# Edits to a nanobody designed against a molybdenum cofactor carrier

Target, the molybdenum cofactor carrier from a Marinilabiliales bacterium: MISRLRRLSGEIVFDLHNIKIISGGQSGVDRAALDFAIKYKLDCGGFCPKGRLAEDGIISGIYPLIETNSSLYKERTRLNVEISDALLIIYENNIGSGTQLAIEVAKTLNKDYHVIQVPSDEIHIDRILKWLLFLKPANINIAGPRESNDKGIYLHTIEFLEQLYGKK

Starting binder, a 118-residue nanobody (VHH): QVQLQESGGGLVQAGGSLRLSCAASGTSISSFTFGWYRQAPGKERELVAGINSDDNTDYADSVKSRFTISRDNAKNTVYLQMNSLKPEDTAVYYCAAAEFSENGGVYWGQGTQVTVSS

Predicted complex (target, then binder):
């Protein structure tokens, strides 16, 4: 149970559910992170390019994304890393160039990041959980490939997040 | 580089129809997502219609059933058929195309004026 760590000292402690999820709104990992947050009533947001276009169409208004002043996807990627305390990269078979850019930005800004391949096992998921419990970020950028670059990644990202948050 | 040129705007009476075209050059549009947007004087730009590479479409509520977005990949062109036009449809209409490569982004046309007289 995610909330079991709330009572370590008799004071309010870090709760995984309080982390704001930041994403760019693209198909694949981005969309899965936003859909997960909405399903479980977690705070979420992030930037997308002017026009709200993704490979699968218009990014729905239900996603609380702010349009950047730039039309470039790389600018919204950089901004999402910049505004976040940490970066979690999720992939299955192909990270892709946009996701590699996110890692490069995190390194340049000296921000903590982790990369996890999905589907994953309990040992690797527990490592991510322990990382978050140690870091205690206010927000986290969840990023990874778009669906066409890593087919099936949307569903595998949902499954991973449900495991991480103790929903399965 | 993708360049977009809108055409087909003009003056039309209420109840009339117009067909806007967005001709793309520089590359094939078959993998692109397109949107039509409009901006009336003193208002923010708003989405009108979108179409993805699989021809799935979406529309703003204000234009649903009156406007139809379509694409012709052989002609490298996206269309907006506007029927039953109203004075509130008066705006500059912009086409935008999204490319999802490493250095990709959203390319914008310069717009075409549509004026609907009462």
């Amino acid at each position: 149970m995610i909330s079991r760590l709330r009572r370590l000292s008799g004071e309010i402690v870090f709760d995984l559910h309080n982390i704001k999820i930041i994403s760019g709104g693209q198909s694949g990992v981005d969309r899965a992170a936003l859909d997960f947050a909405i399903k479980y009533k977690l705070d979420c947001g992030g930037f997308c390019p002017k026009g709200r276009l993704a490979e699968d169409g218009i990014i729905s208004g239900i996603y609380p994304l702010i349009e950047t002043n730039s039309s470039l996807y790389k600018e919204r990627t950089r901004l999402n890393v910049e505004i976040s305390d940490a970066l979690l990269i999720i992939y299955e078979n192909n990270i892709g160039s946009g996701t590699q850019l996110a890692i490069e930005v995190a390194k340049t800004l000296n921000k903590d990041y982790h990369v996890i391949q999905v589907p994953s096992d309990e040992i690797h998921i527990d490592r991510i959980l322990k990382w978050l419990l140690f870091l205690k970020p206010a927000n986290i950028n969840i990023a990874g490939p778009r669906e066409s670059n890593d087919k099936g990644i949307y569903l595998h990202t949902i499954e991973f997040l449900e495991q991480l948050y103790g929903k399965k | 580089q993708v360049q977009l040129q809108e055409s087909g705007g003009g003056l039309v009476q209420a109840g009339g129809s117009l067909r806007l075209s967005c001709a793309a050059s520089g590359t094939s549009i078959s993998s692109f997502t397109f949107g039509w947007y409009r901006q009336a004087p003193g208002k923010e730009r708003e989405l009108v219609a979108g179409i993805n590479s699989d021809d799935n479409t979406d529309y703003a509520d204000s234009v649903k059933s009156r406007f139809t977005i379509s694409r012709d990949n052989a002609k490298n062109t996206v269309y907006l058929q506007m029927n039953s036009l109203k004075p509130e449809d008066t705006a500059v209409y912009y086409c935008a195309a999204a490319e999802f490569s490493e250095n990709g982004g959203v390319y914008w046309g310069q717009g075409t004026q549509v004026t609907v007289s009462s």

The site consisted mostly of target loops, chiefly Lys50 to Ile58, together with Ser71, Tyr73, Ser97 and Arg146. The binder met it with all three complementarity-determining regions (CDRs) and with framework residues, including Tyr37, Leu47 and Trp108. Numbering is sequential along each chain and follows no antibody scheme. All structures and binding outcomes were computed, with no measurements behind them.

## Round 1: A97R

After A97R, the binder showed a large loss in predicted affinity relative to the starting design. Ala97, at the base of CDR3, had only grazed target Leu53, and the arginine variant could not be placed reliably. A long, charged side chain may have disturbed the footing of the loop. The starting sequence remained the working design.

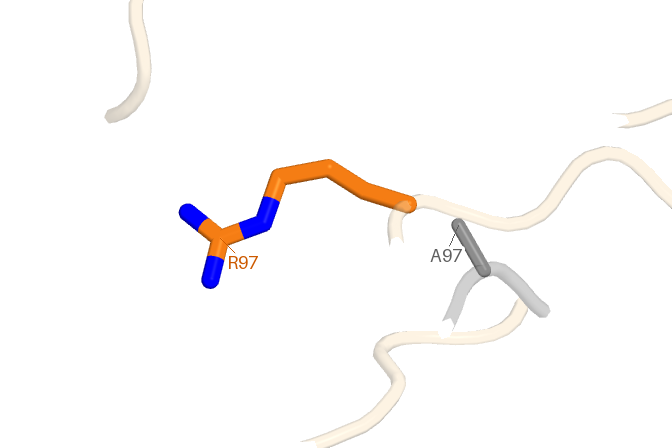
Close-up of A97R, with the old side chain gray and the new one orange; target residues, blue in these views, lie too far away to be drawn here. These views use one predicted model apiece and draw its polar contacts as dashes; some don't hold up in repeat predictions, and the text doesn't count them.

## Round 2: V106H

With V106H, engagement with the target was predicted to be severely impaired. The backbone of Val106 in CDR3 had hydrogen-bonded to target Ser71, while the residue rested against target Tyr73. No dependable complex emerged with histidine, whose larger, polar ring perhaps did not suit so close an approach. Valine was kept.

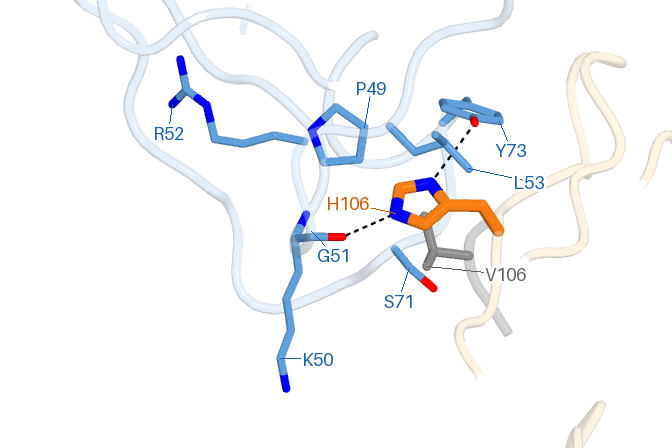
V106H shown with target Pro49 to Leu53, Ser71 and Tyr73.

## Round 3: F100Y

Modelled binding moved sharply downward after F100Y. Phe100 in CDR3 had nestled among target Ala54, Glu55, Tyr73 and Arg146, with a hydrogen bond from its backbone to Arg146. The variant's position on the target was uncertain. Tyrosine adds only a hydroxyl, which suggested that this spot lacked either room or a partner for a polar group. The edit was discarded.

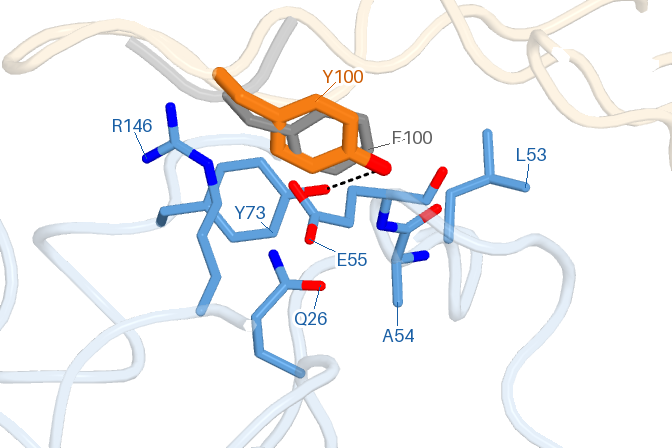
F100Y among target Gln26, Leu53, Ala54, Glu55, Tyr73 and Arg146.

## Round 4: S101E

Benchmarked against the working design, the S101E variant ranked higher for predicted binding. Ser101 in CDR3 had made no lasting target contact, whereas glutamate just reached target Arg146. The neighbouring binder residue, Phe100, also gained contact with target Leu53. Attraction between carboxylate and arginine was a plausible contributor, although their direct contact was slight at this stage. S101E entered the working design.

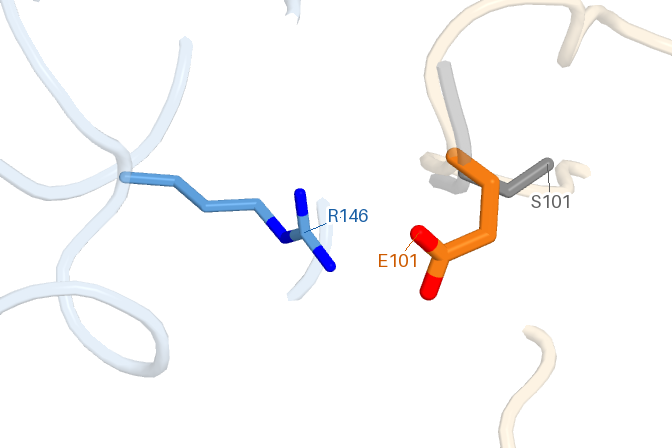
S101E beside target Arg146.

## Round 5: E101D and G104Y

Together, E101D and G104Y in CDR3 greatly weakened predicted binding. Glu101 had brushed target Arg146, and Gly104 had shared a main-chain hydrogen bond with target Tyr73. The variant gave no reliable binding geometry. Aspartate keeps the charge but shortens its reach, while tyrosine adds bulk where two backbones meet. Either could have been responsible, and neither was retained.

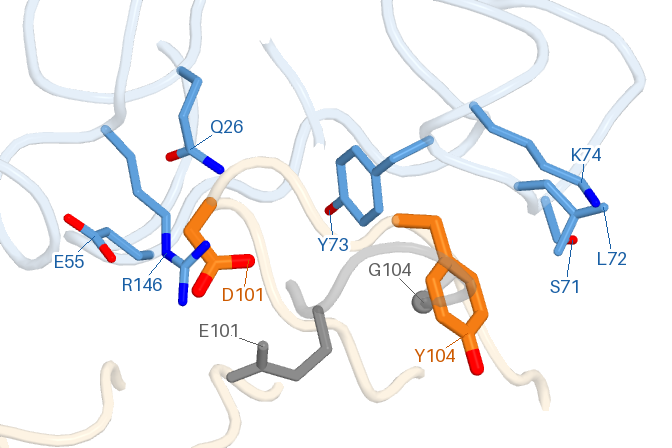
G104Y and E101D overlaid on the earlier design's pose, with target residues including Ser71 to Lys74 and Arg146.

## Round 6: F100I and G104N

After F100I and G104N, computed affinity fell far below that of the working design. Binder Phe100 had by now been touching target Gln26 and Leu53 as well as its original partners, and binder Gly104 had paired with the backbone of target Tyr73. No trustworthy complex was obtained. Loss of the aromatic ring or of glycine's flexibility might explain the result, but this round could not separate them. Both edits were dropped.

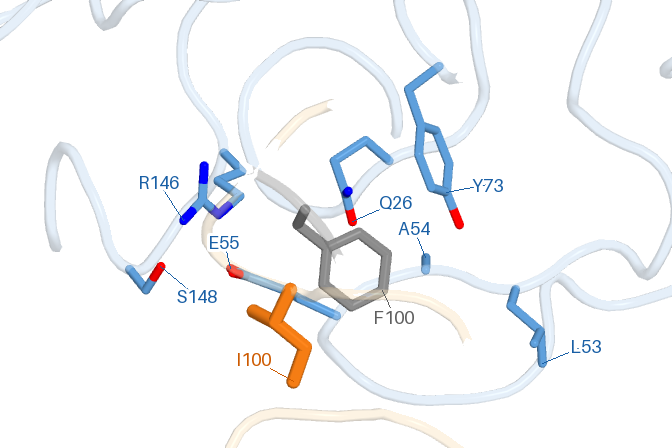
F100I overlaid on the earlier design's pose, with target residues including Gln26, Leu53, Tyr73 and Arg146.

## Round 7: T33A

Once the binder took on T33A, its expected engagement was badly impaired. Thr33 in CDR1 had hydrogen-bonded to the backbone of target Ala54 and Glu55 and lain against Gly57. Alanine, which has no hydroxyl, held none of these contacts, and the binder shifted. Its Tyr37 left target Gly51 for Ile58, giving up a hydrogen bond.

In the new position, binder Glu101 hydrogen-bonded to target Ser97, binder Val106 met target Leu53, and binder Arg45 moved away from the like charge of target Lys50. These changes apparently did not make up for the lost bonds to the loop. Threonine stayed.

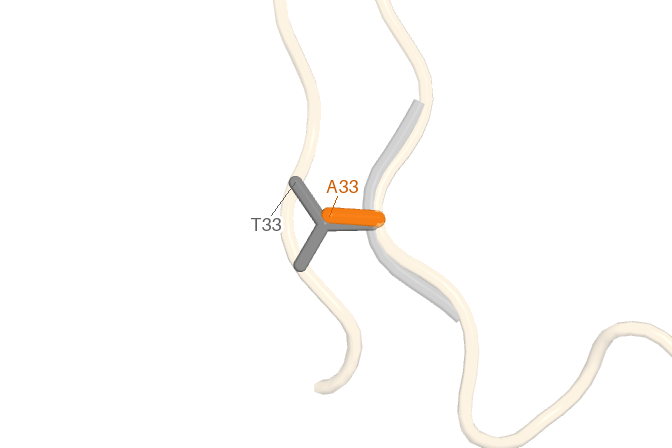
T33A with the old binder laid onto the new pose and no target residue near enough to draw.

## Round 8: D58E

Per the model, binding moved upward after D58E. The binder's Asp58, in CDR2, had only skimmed the target's Ile58, whereas glutamate settled against it. Since the charge was unchanged, the gain probably came from the extra methylene reaching this hydrophobic side chain. D58E was carried forward alongside S101E.

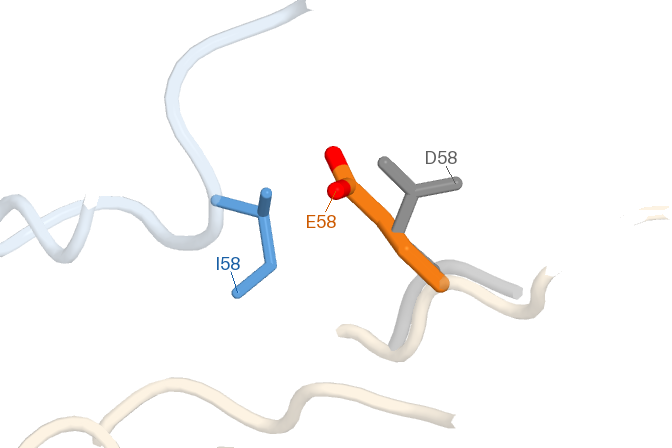
The binder's D58E beside the target's Ile58.

## Round 9: N103G and G105I

The variant with N103G and G105I ranked above the working design for predicted binding. In CDR3, Asn103 had lightly touched target Leu72 and Lys74, and its glycine replacement made similarly faint contact with Tyr73, Lys74 and Ser97. Binder Gly105 had merely brushed target Ser71 to Tyr73, but isoleucine packed against Ser71 and Leu72. Binder Val106 also gained packing with target Ser71.

Added hydrophobic surface at 105 and a more pliable turn at 103 were both possible causes, as neither edit was tested alone. Both joined the working design.

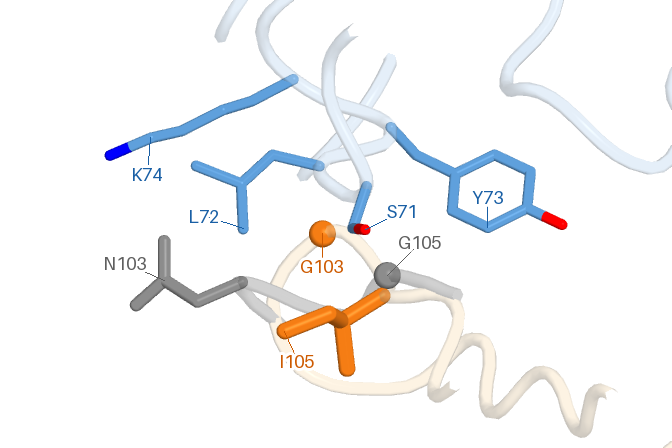
G105I and N103G with target Ser71, Leu72, Tyr73 and Lys74.

## Round 10: F34L and V106L

F34L with V106L weakened modelled binding by a wide margin. Phe34 in CDR1 had made only glancing contact with target Leu53 and Ile58. Binder Val106 had fitted against target Pro49, Ser71 and Tyr73 while hydrogen-bonding to Ser71 through its backbone. The variant could not be positioned with confidence, leaving open whether the nanobody's internal packing or the interface itself had suffered. The pair was set aside.

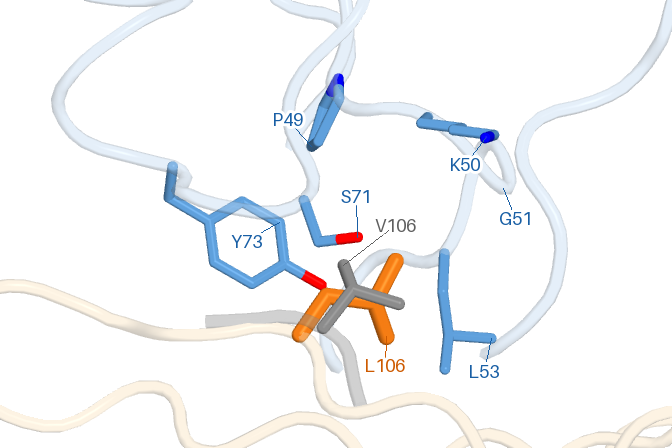
V106L with target Pro49, Lys50, Gly51, Leu53, Ser71 and Tyr73.

## Round 11: N52Y

N52Y brought a large loss in predicted affinity. Asn52 in CDR2 had sat against target Asp56 and hydrogen-bonded to its backbone, whereas the tyrosine variant had no well-defined placement. A short amide suits a nearby main chain, and a bulky ring probably could not reproduce that geometry. Asparagine was retained.

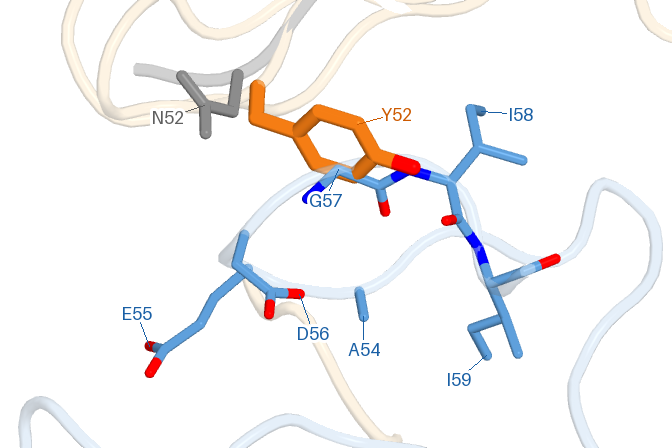
N52Y overlaid on the earlier design's pose, with target Ala54 to Ile59.

## Round 12: G104S

With G104S, engagement was predicted to be heavily impaired. Serine at this CDR3 position preserved glycine's main-chain hydrogen bond with target Tyr73 and even added packing against that residue, so the contacts did not explain the loss. The loop may have needed backbone angles that glycine adopts more easily. The working design kept Gly104.

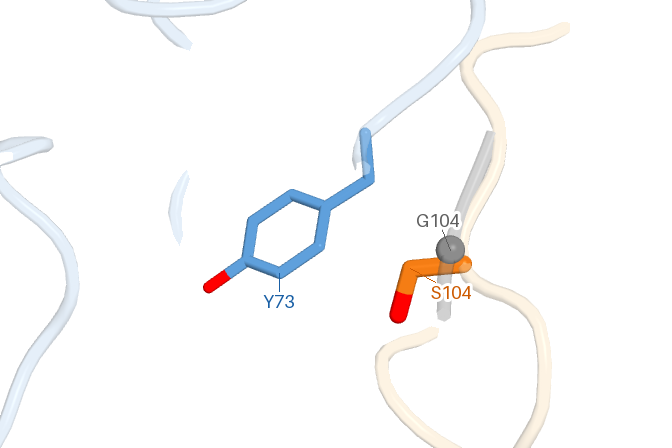
G104S next to target Tyr73.

## Round 13: A97I

Computed binding dropped steeply after A97I. Binder Ala97 had been in marginal contact with target Leu53, and no convincing complex was found with isoleucine. A hydrophobic replacement had now fared much like the charged arginine, pointing to size as the likely constraint at the base of CDR3. The edit was not adopted.

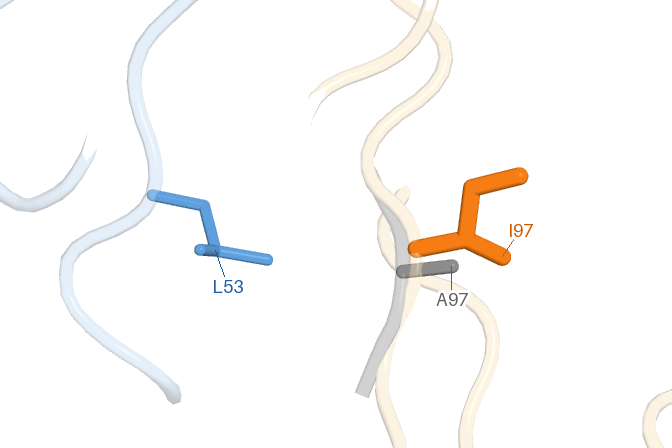
A97I near target Leu53.

## Round 14: V106L

Compared with the working design, V106L alone ranked far lower for predicted binding. Valine had contacted target Pro49, Ser71 and Tyr73, but the leucine variant's placement was too uncertain to assign contacts. This edit therefore sufficed for a large loss without F34L, whose own effect remained unknown. Taken with histidine, leucine suggested a space fitted to a small, beta-branched side chain. Val106 remained.

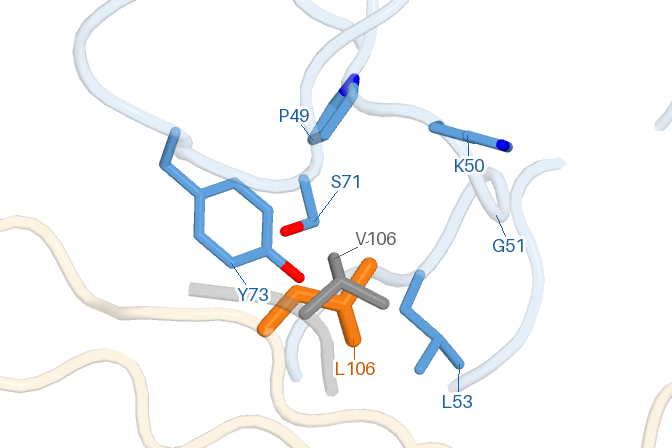
V106L amid target Pro49 to Gly51, Leu53, Ser71 and Tyr73.

## Round 15: F100I

F100I on its own strongly weakened predicted binding. Phenylalanine had bridged target Gln26, Leu53 to Glu55, Tyr73 and Arg146, and isoleucine yielded no reliable complex, even without G104N. Neither hydrophobicity, as in isoleucine, nor an aromatic ring, as in tyrosine, was enough, implying a need for a flat and wholly nonpolar side chain. The working design was unchanged.

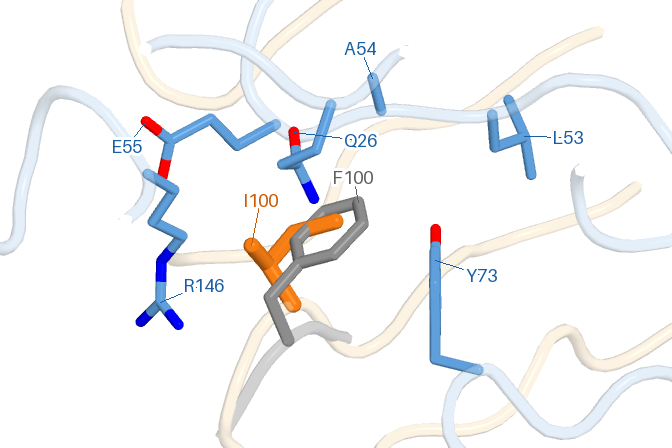
F100I with target Gln26, Leu53 to Glu55, Tyr73 and Arg146.

## The design with D58E, S101E, N103G and G105I

The best design overall emerged from round 9: QVQLQESGGGLVQAGGSLRLSCAASGTSISSFTFGWYRQAPGKERELVAGINSDDNTEYADSVKSRFTISRDNAKNTVYLQMNSLKPEDTAVYYCAAAEFEEGGIVYWGQGTQVTVSS

It ranked far above the starting design for predicted binding, and its interface was modelled with confidence. In this final complex, binder Glu101 formed a salt bridge with target Arg146.

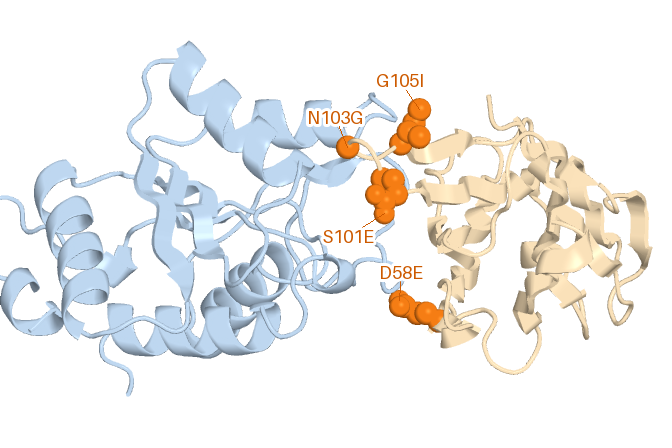
The whole final complex, with the target pale blue, the binder pale orange and the side chains that differ from the start as orange spheres.

## What the predictions favored

The predictions favored a binder that hydrogen-bonded to the target's backbone along two stretches. Short polar side chains at binder Thr33 and Asn52, joined by framework Tyr37, held the target loop from Gly51 to Asp56. The main chain of binder Gly104 and Val106 paired with target Tyr73 and Ser71, while the nonpolar ring of binder Phe100 spanned both stretches.

Predicted gains came from positions that had made little or no contact: glutamate at 101 facing target Arg146, glutamate at 58 reaching target Ile58, and isoleucine at 105 against target Leu72, accompanied by glycine at 103. The models argued against enlarging Ala97 or Val106, giving Gly104 a side chain, exchanging Phe100 even for tyrosine, or giving up the short hydrogen-bonding groups at 33 and 52.